# Fitting a minibinder to a Caudoviricetes DRBM protein

The surface this minibinder covers is a patch of β-strands and a neighbouring loop on a DRBM domain-containing protein from Caudoviricetes. It mixes hydrophobic side chains with charged ones of both signs, and the 73-residue binder meets it mainly with strands of its own.

Target sequence: MTRNGGTMSELAWRDHETSSVAFIERDHGMVRVTVTGPDRYADCWVAEAELLDEDFRQVKFSGLLNGGSSREAAKNVAAKHALAKVADS

Starting binder: SPKIKLINVEDLSEEQIEKIESRLEELLDEGDADHVIARLNKNKSKFRVMKLLKDGSSRIYDMTLDGDITKLN

A model of the two together, with the target as the first chain:
Amino acid sequence: MTRNGGTMSELAWRDHETSSVAFIERDHGMVRVTVTGPDRYADCWVAEAELLDEDFRQVKFSGLLNGGSSREAAKNVAAKHALAKVADS
Amino acid sequence: SPKIKLINVEDLSEEQIEKIESRLEELLDEGDADHVIARLNKNKSKFRVMKLLKDGSSRIYDMTLDGDITKLN
């Protein structure tokens, strides 16, 4: 039986107590993707992405997106929506 | 090392890379660091280094080709 239907690619998340961070290399810089939570007031996780230049300075920012009720939901929001907002630059 | 990522180092010798990685390992050992990313600049004169801490924050440093490190804000 072949395993064909799983994830074709995933971000390499590094998990911390209240956040997870992943980096995507580019020819000239990188993208930093972060999920943070849960926010005490909004009772949700927050997803965001930053386009960083070669000196690690922020060039573009996705804004803060509602990541939903869990770390894993927020990772999905980050991978699908936050990245798109900085990739159009 | 899985905690160290070097960028734009294709022209450096294996000996130079080992030297830089050794210095970055020392930087990792000095604190609550999780990961270090170091990029050699275009003119190959210095590295810009980002240290990701376990709380998700980061610290930025410059490092010479000899491994001398100064912290940036």

At the outset, binder residues I37, M50, L52 and I60 cover a hydrophobic patch formed by target V21, F23, M30 and F56. Salt bridges join binder K5, D34 and R39 to target E25, R14 and E54, respectively.

Each design adds mutations to the best one so far, called the current lead. All structures and effects described here come from computation, with no laboratory measurement behind them. Mutations are always in the binder, and target residues are labelled as such.

## 1. R39→P and K54→R

Q: What happens with R39→P in strand 2 and K54→R in a loop?

A: Predicted binding is reduced, and the binder can no longer be placed reliably. R39 forms a salt bridge with target E54, while K54 hydrogen-bonds through its backbone to target H16. Proline removes the charge and generally suits strands poorly, making it the likelier cause, though neither mutation is tested alone.

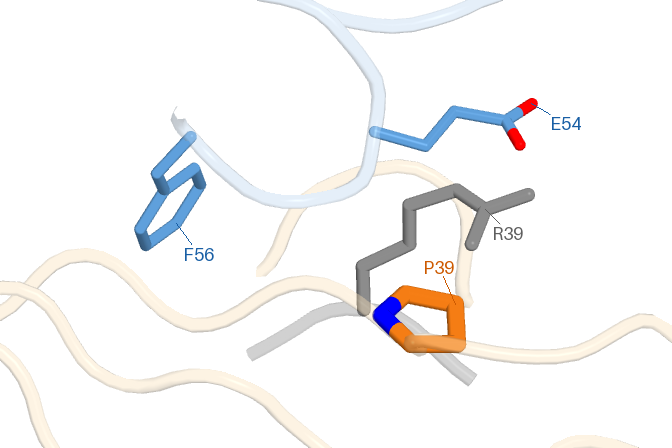
R39→P near target E54 and F56, with the old side chain in gray, the new one in orange and target residues in blue. The close-ups each come from a single predicted structure, whose polar contacts are dashed; the discussion ignores those that don't recur across predictions.

## 2. K5→R and I37→V

Q: How does the binder respond to K5→R in strand 1 and I37→V in strand 2?

A: It ranks lower, with no dependable model of the complex. In the current lead, K5 pairs with target E25, and I37 rests against target F23, M30 and F56. Valine may underfill that patch, or arginine may fit the salt bridge less well.

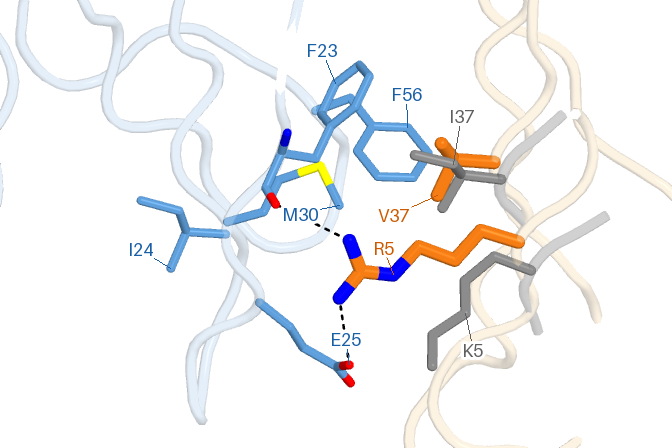
I37→V and K5→R with target F23, E25, M30 and F56.

## 3. S1→P and P2→E

Q: What do S1→P and P2→E do at the N-terminus?

A: They are predicted to boost binding, and this design becomes the current lead. The old terminus only grazes target R14. Now P1 lies against that arginine and E2 makes a backbone hydrogen bond to it. Binder H35 also gains contact with target F23, and binder L52 with target H16, suggesting a closer fit overall.

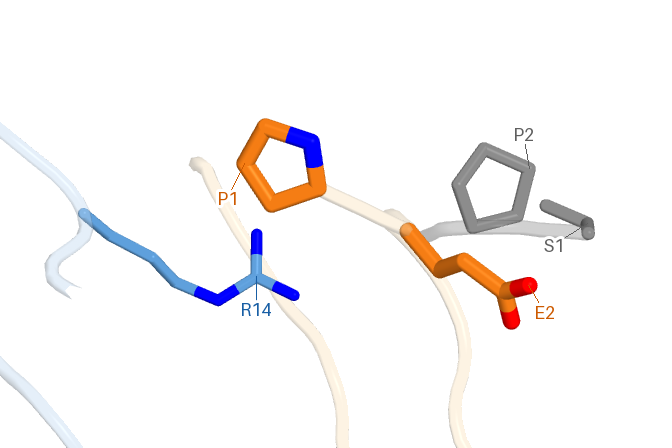
S1→P and P2→E beside target R14.

## 4. P1→S and H35→A

Q: What if the reversal P1→S comes with H35→A in strand 2?

A: The result is a predicted loss, and the binding arrangement becomes uncertain. Both original residues lean on target R14, and H35 also hydrogen-bonds to it and touches target F23. Shrinking both side chains plausibly leaves too little to hold the arginine.

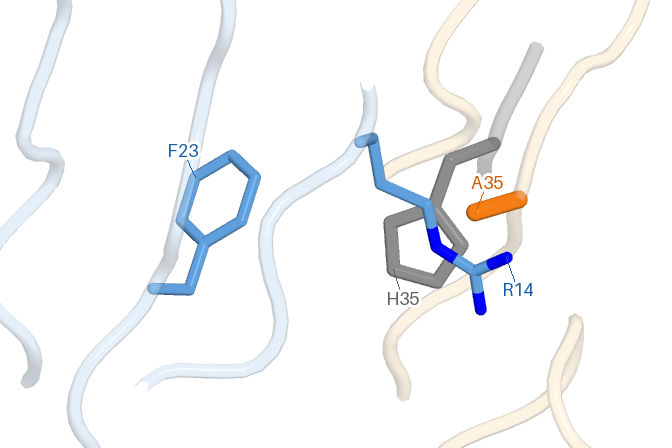
H35→A with target R14 and F23.

## 5. K54→L and I60→K

Q: How do K54→L in a loop and I60→K in strand 4 fare?

A: Predicted binding is essentially unchanged, so the current lead stays. L54 makes a backbone hydrogen bond to target H16, which K54 only skims in the current lead. K60 keeps isoleucine's contact with target F56, perhaps through its long hydrocarbon stem, and adds a hydrogen bond to that residue's backbone. The added bonds bring no net benefit.

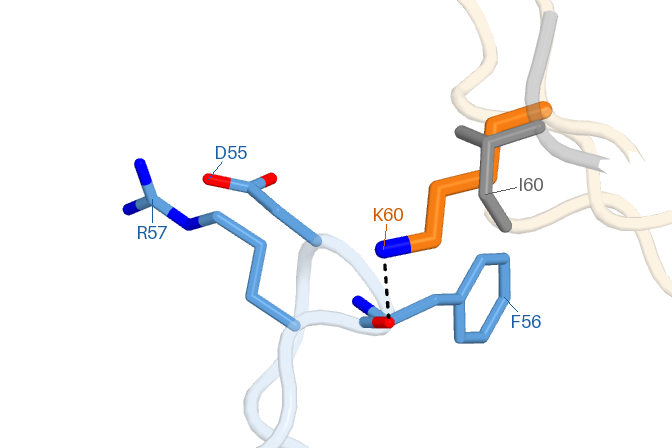
I60→K alongside target D55, F56 and R57.

## 6. P1→E and D55→I

Q: What follows from the loop mutations P1→E and D55→I?

A: Predicted binding is sharply reduced, and no trustworthy placement emerges. The design gives up the proline lying against target R14 and puts a hydrophobic side chain at binder position 55, which only brushes target S19. Glutamate might seem a natural partner for arginine, but nothing here shows such a pair forming.

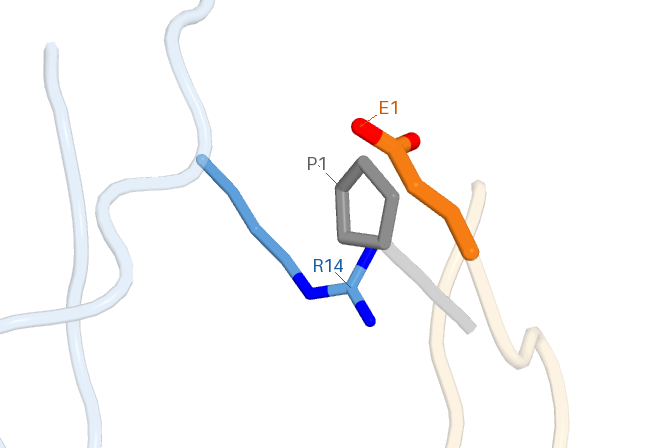
P1→E next to target R14.

## 7. V49→W and K54→N

Q: Where do V49→W in strand 3 and K54→N in a loop leave the design?

A: It is expected to be a weaker binder. Before and after, position 49 has only marginal contact with target F56, as does position 54 with target H16. The contacts do not explain the loss, though bulky tryptophan could strain the binder's own fold.

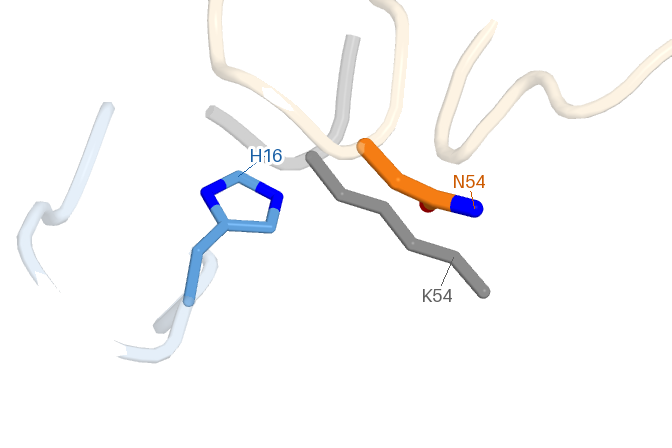
K54→N near target H16.

## 8. E21→I and S58→T

Q: What is the effect of E21→I in helix 1 with S58→T in strand 4?

A: Predicted binding is improved, and both mutations carry forward. Position 21 has no lasting contact with the target in either form, and threonine retains serine's hydrogen bond to target R32. Threonine's preference for strands may help, but the contacts reveal no clear cause.

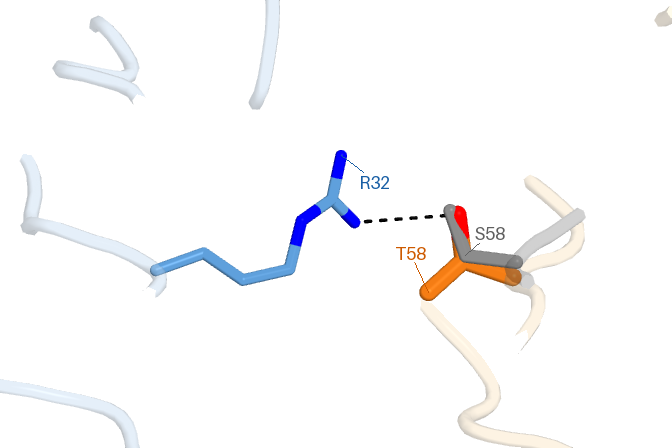
S58→T with target R32.

## 9. H35→Y

Q: What does H35→Y in strand 2 do on its own?

A: It gives a predicted gain and becomes the current lead. Tyrosine loses histidine's hydrogen bond to target R14 but still sits against target R14 and F23. That bond is apparently dispensable, and the larger ring may cover the arginine and phenylalanine better.

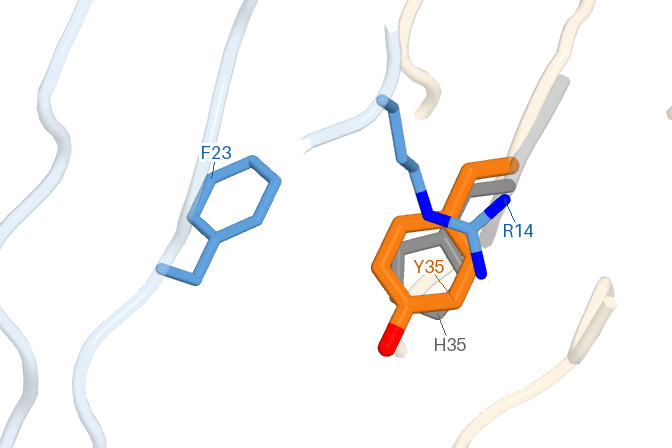
H35→Y beside target R14 and F23.

## 10. E2→P and K51→R

Q: How does the reversal E2→P fare together with K51→R in strand 3?

A: The pair is predicted to diminish binding. Position 2 keeps its backbone hydrogen bond to target R14, and position 51 remains outside the interface. Elsewhere, however, binder D34 loses its salt bridge to target R14, an indirect change that may account for the drop.

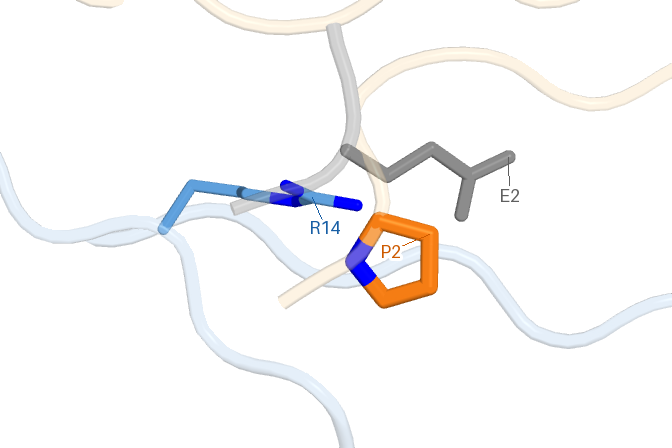
E2→P near target R14.

## 11. L52→G

Q: What happens with L52→G alone, in the binder's strand 3?

A: The design ranks lower. Leucine nestles against target H16 and V21, whereas glycine has no side chain to reach them. Binder P1 gains contact with target R14 and K54 a backbone hydrogen bond to target S19, but binder K3 also approaches the like-charged target R14. The rearrangement seems unable to replace leucine's packing.

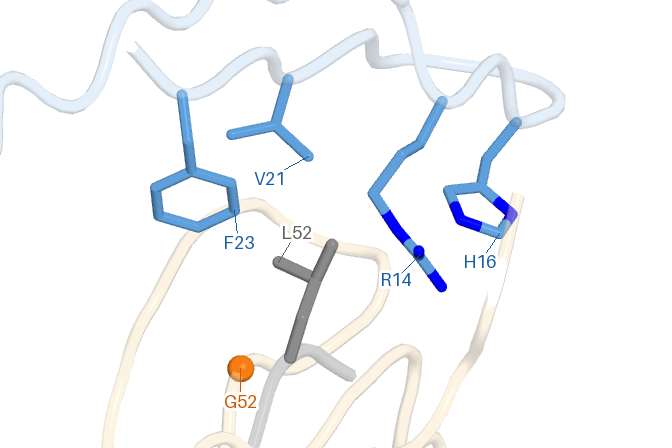
L52→G with target R14, H16, V21 and F23.

## 12. R48→H and G56→K

Q: What comes of R48→H in strand 3 and G56→K in strand 4?

A: A large predicted loss follows. Histidine still touches target D55 and F56, and hydrogen-bonds to that aspartate where arginine bonds to its backbone. G56 lightly touches target H16, S19 and V21, while K56 instead hydrogen-bonds to target R32 and T36. Binder L52 loses target H16, and T58 its bond to target R32. Lysine may displace this region, although histidine could contribute too.

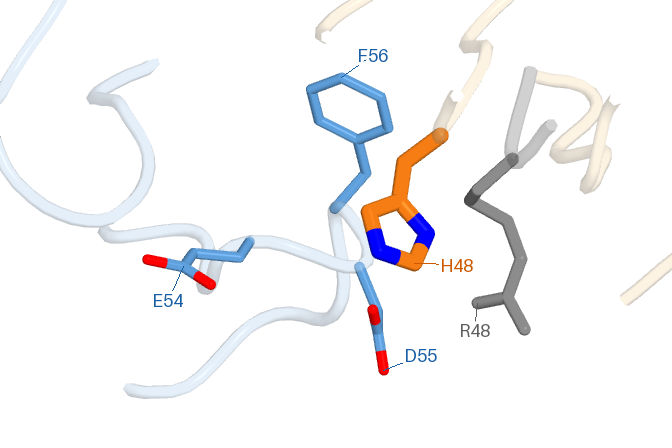
R48→H beside target E54, D55 and F56.

## 13. G31→D and S57→T

Q: How does the design respond to G31→D in a loop and S57→T in strand 4?

A: It is expected to be a stronger binder and takes over as the current lead. Neither position holds a steady contact with the target before or after, so the interface offers no explanation. An effect on the binder's own conformation is possible.

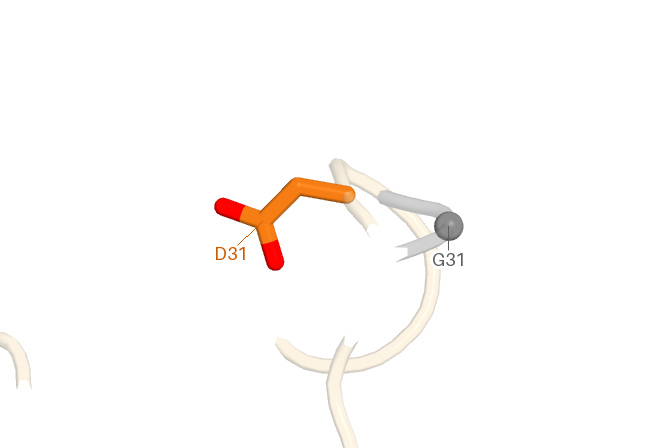
G31→D, with no target residue close enough to be drawn.

## 14. K19→I and Y35→L

Q: What about K19→I in helix 1 with Y35→L in strand 2?

A: Predicted binding holds about level, and neither mutation is kept. Position 19 stays off the interface, while leucine contacts target R14 and F23 as tyrosine does. D34 gains a backbone hydrogen bond to target R14, and T58 loses its packing against target R32. An aromatic ring may therefore be optional at position 35.

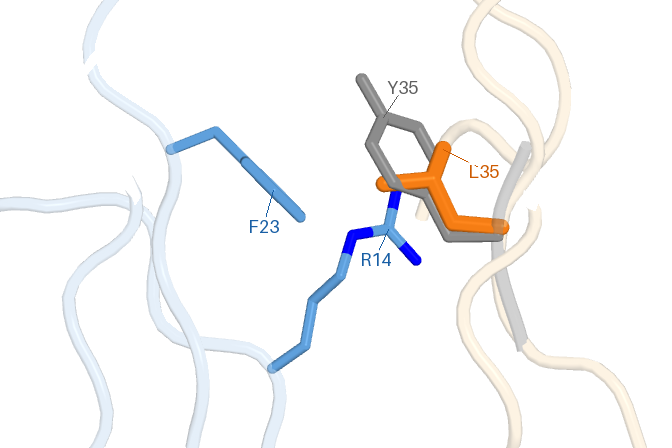
Y35→L with target R14 and F23.

## 15. D34→Y and R48→G

Q: What do D34→Y in strand 2 and R48→G in strand 3 produce?

A: The design ranks far lower. Tyrosine still touches and hydrogen-bonds to target H16, but replaces the salt bridge to target R14 with simple packing. Glycine gives up nearly all of arginine's hold on target D55 and F56. Binder R39 also loses its salt bridge to target E54, and K54 its packing against target H16. Weakening separate anchors together probably explains the size of the drop.

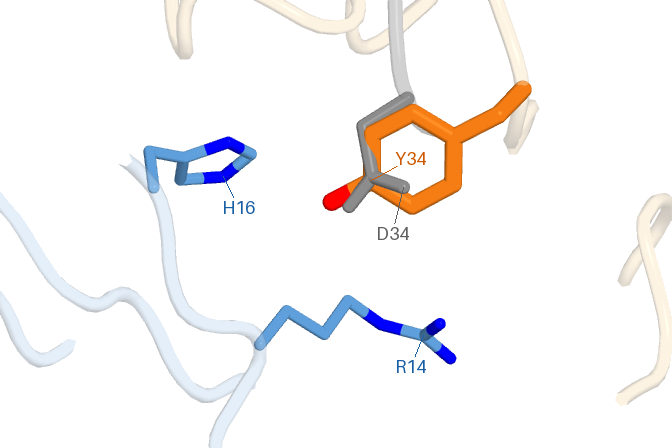
D34→Y next to target R14 and H16.

## 16. P1→S and Y35→F

Q: How do P1→S at the N-terminus and Y35→F in strand 2 compare with the current lead?

A: Predicted binding is reduced. Serine loses proline's now faint contact with target R14, and phenylalanine keeps target R14 but leaves target F23. K5 moves against target E25, while T58 stops packing against target R32. Lost coverage of target F23 could matter, since leucine keeps it in design 14, but P1→S may share the blame.

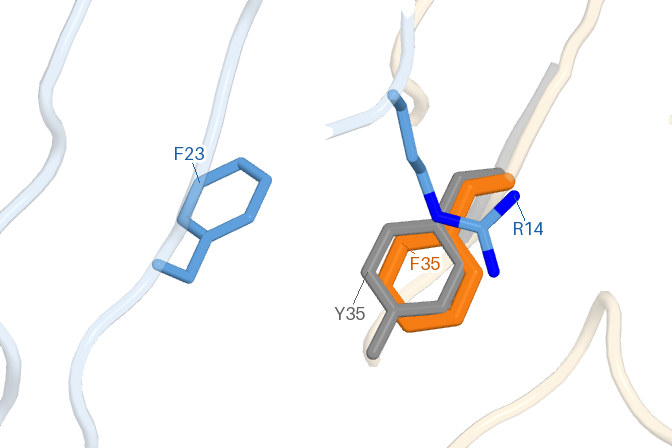
Y35→F near target R14 and F23.

## 17. D34→A and L52→E

Q: What results from D34→A in strand 2 and L52→E in strand 3?

A: This is expected to be a much weaker binder. Alanine loses the salt bridge to target R14 and most contact with target H16. Glutamate leaves target H16 and V21 to pair with target R32. Packing also disappears between K54 and target H16, and between T58 and target R32. The new salt bridge appears to be poor compensation.

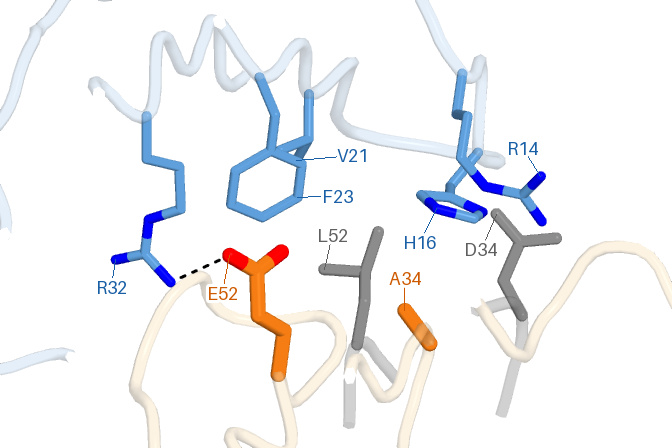
D34→A and L52→E with target R14, H16, V21 and R32.

## 18. Y35→E and R48→K

Q: What happens with Y35→E in strand 2 and R48→K in strand 3?

A: They are predicted to diminish binding greatly. E35 trades packing against target R14 and F23 for a salt bridge to that arginine, while D34 loses its own, suggesting that the acids compete. Lysine still touches target D55 and F56 but lacks arginine's hydrogen bond to the target backbone. Binder I37 also loses target F56, and binder L52 loses target H16.

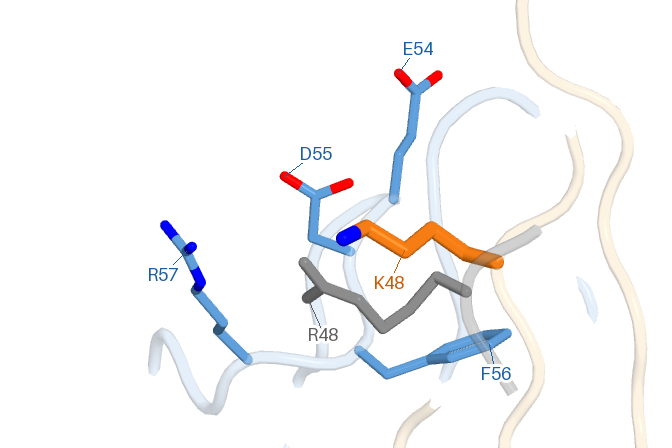
R48→K alongside target E54, D55, F56 and R57.

## The best design

Design 13 is the overall best, ranking far higher than the start with a confidently predicted interface. It carries S1→P, P2→E, E21→I, G31→D, H35→Y, S57→T and S58→T.

Final sequence: PEKIKLINVEDLSEEQIEKIISRLEELLDEDDADYVIARLNKNKSKFRVMKLLKDGTTRIYDMTLDGDITKLN

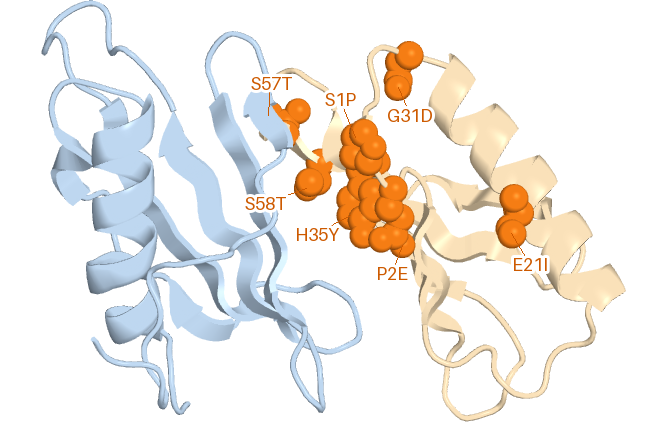
The final complex, with the target in pale blue, the binder in pale orange and side chains that differ from the start as orange spheres.

## What this target wants from a binder

The predictions favor a hydrophobic centre, with binder I37 and M50 covering target F23 and F56, and binder L52 against target H16 and V21. Around target R14, they favor an aspartate at position 34 for the salt bridge and a sizeable uncharged side chain at 35 that also reaches target F23, such as tyrosine or perhaps leucine. The N-terminal pair P1 and E2 supports the same region.

Polar contacts complete the modelled interface. Binder K5 and R39 pair with target E25 and E54, R48 hydrogen-bonds to the backbone of target D55, and T58 bonds to target R32. Every design replacing D34 or R48 ranks far lower, though always with a second mutation present. Only H35→Y and L52→G are tested alone.

The predictions argue against removing or charging the side chain at binder position 52, placing alanine or a second acid next to D34 at position 35, and putting proline in strand 2. They favor preserving close packing over trading it for a new salt bridge.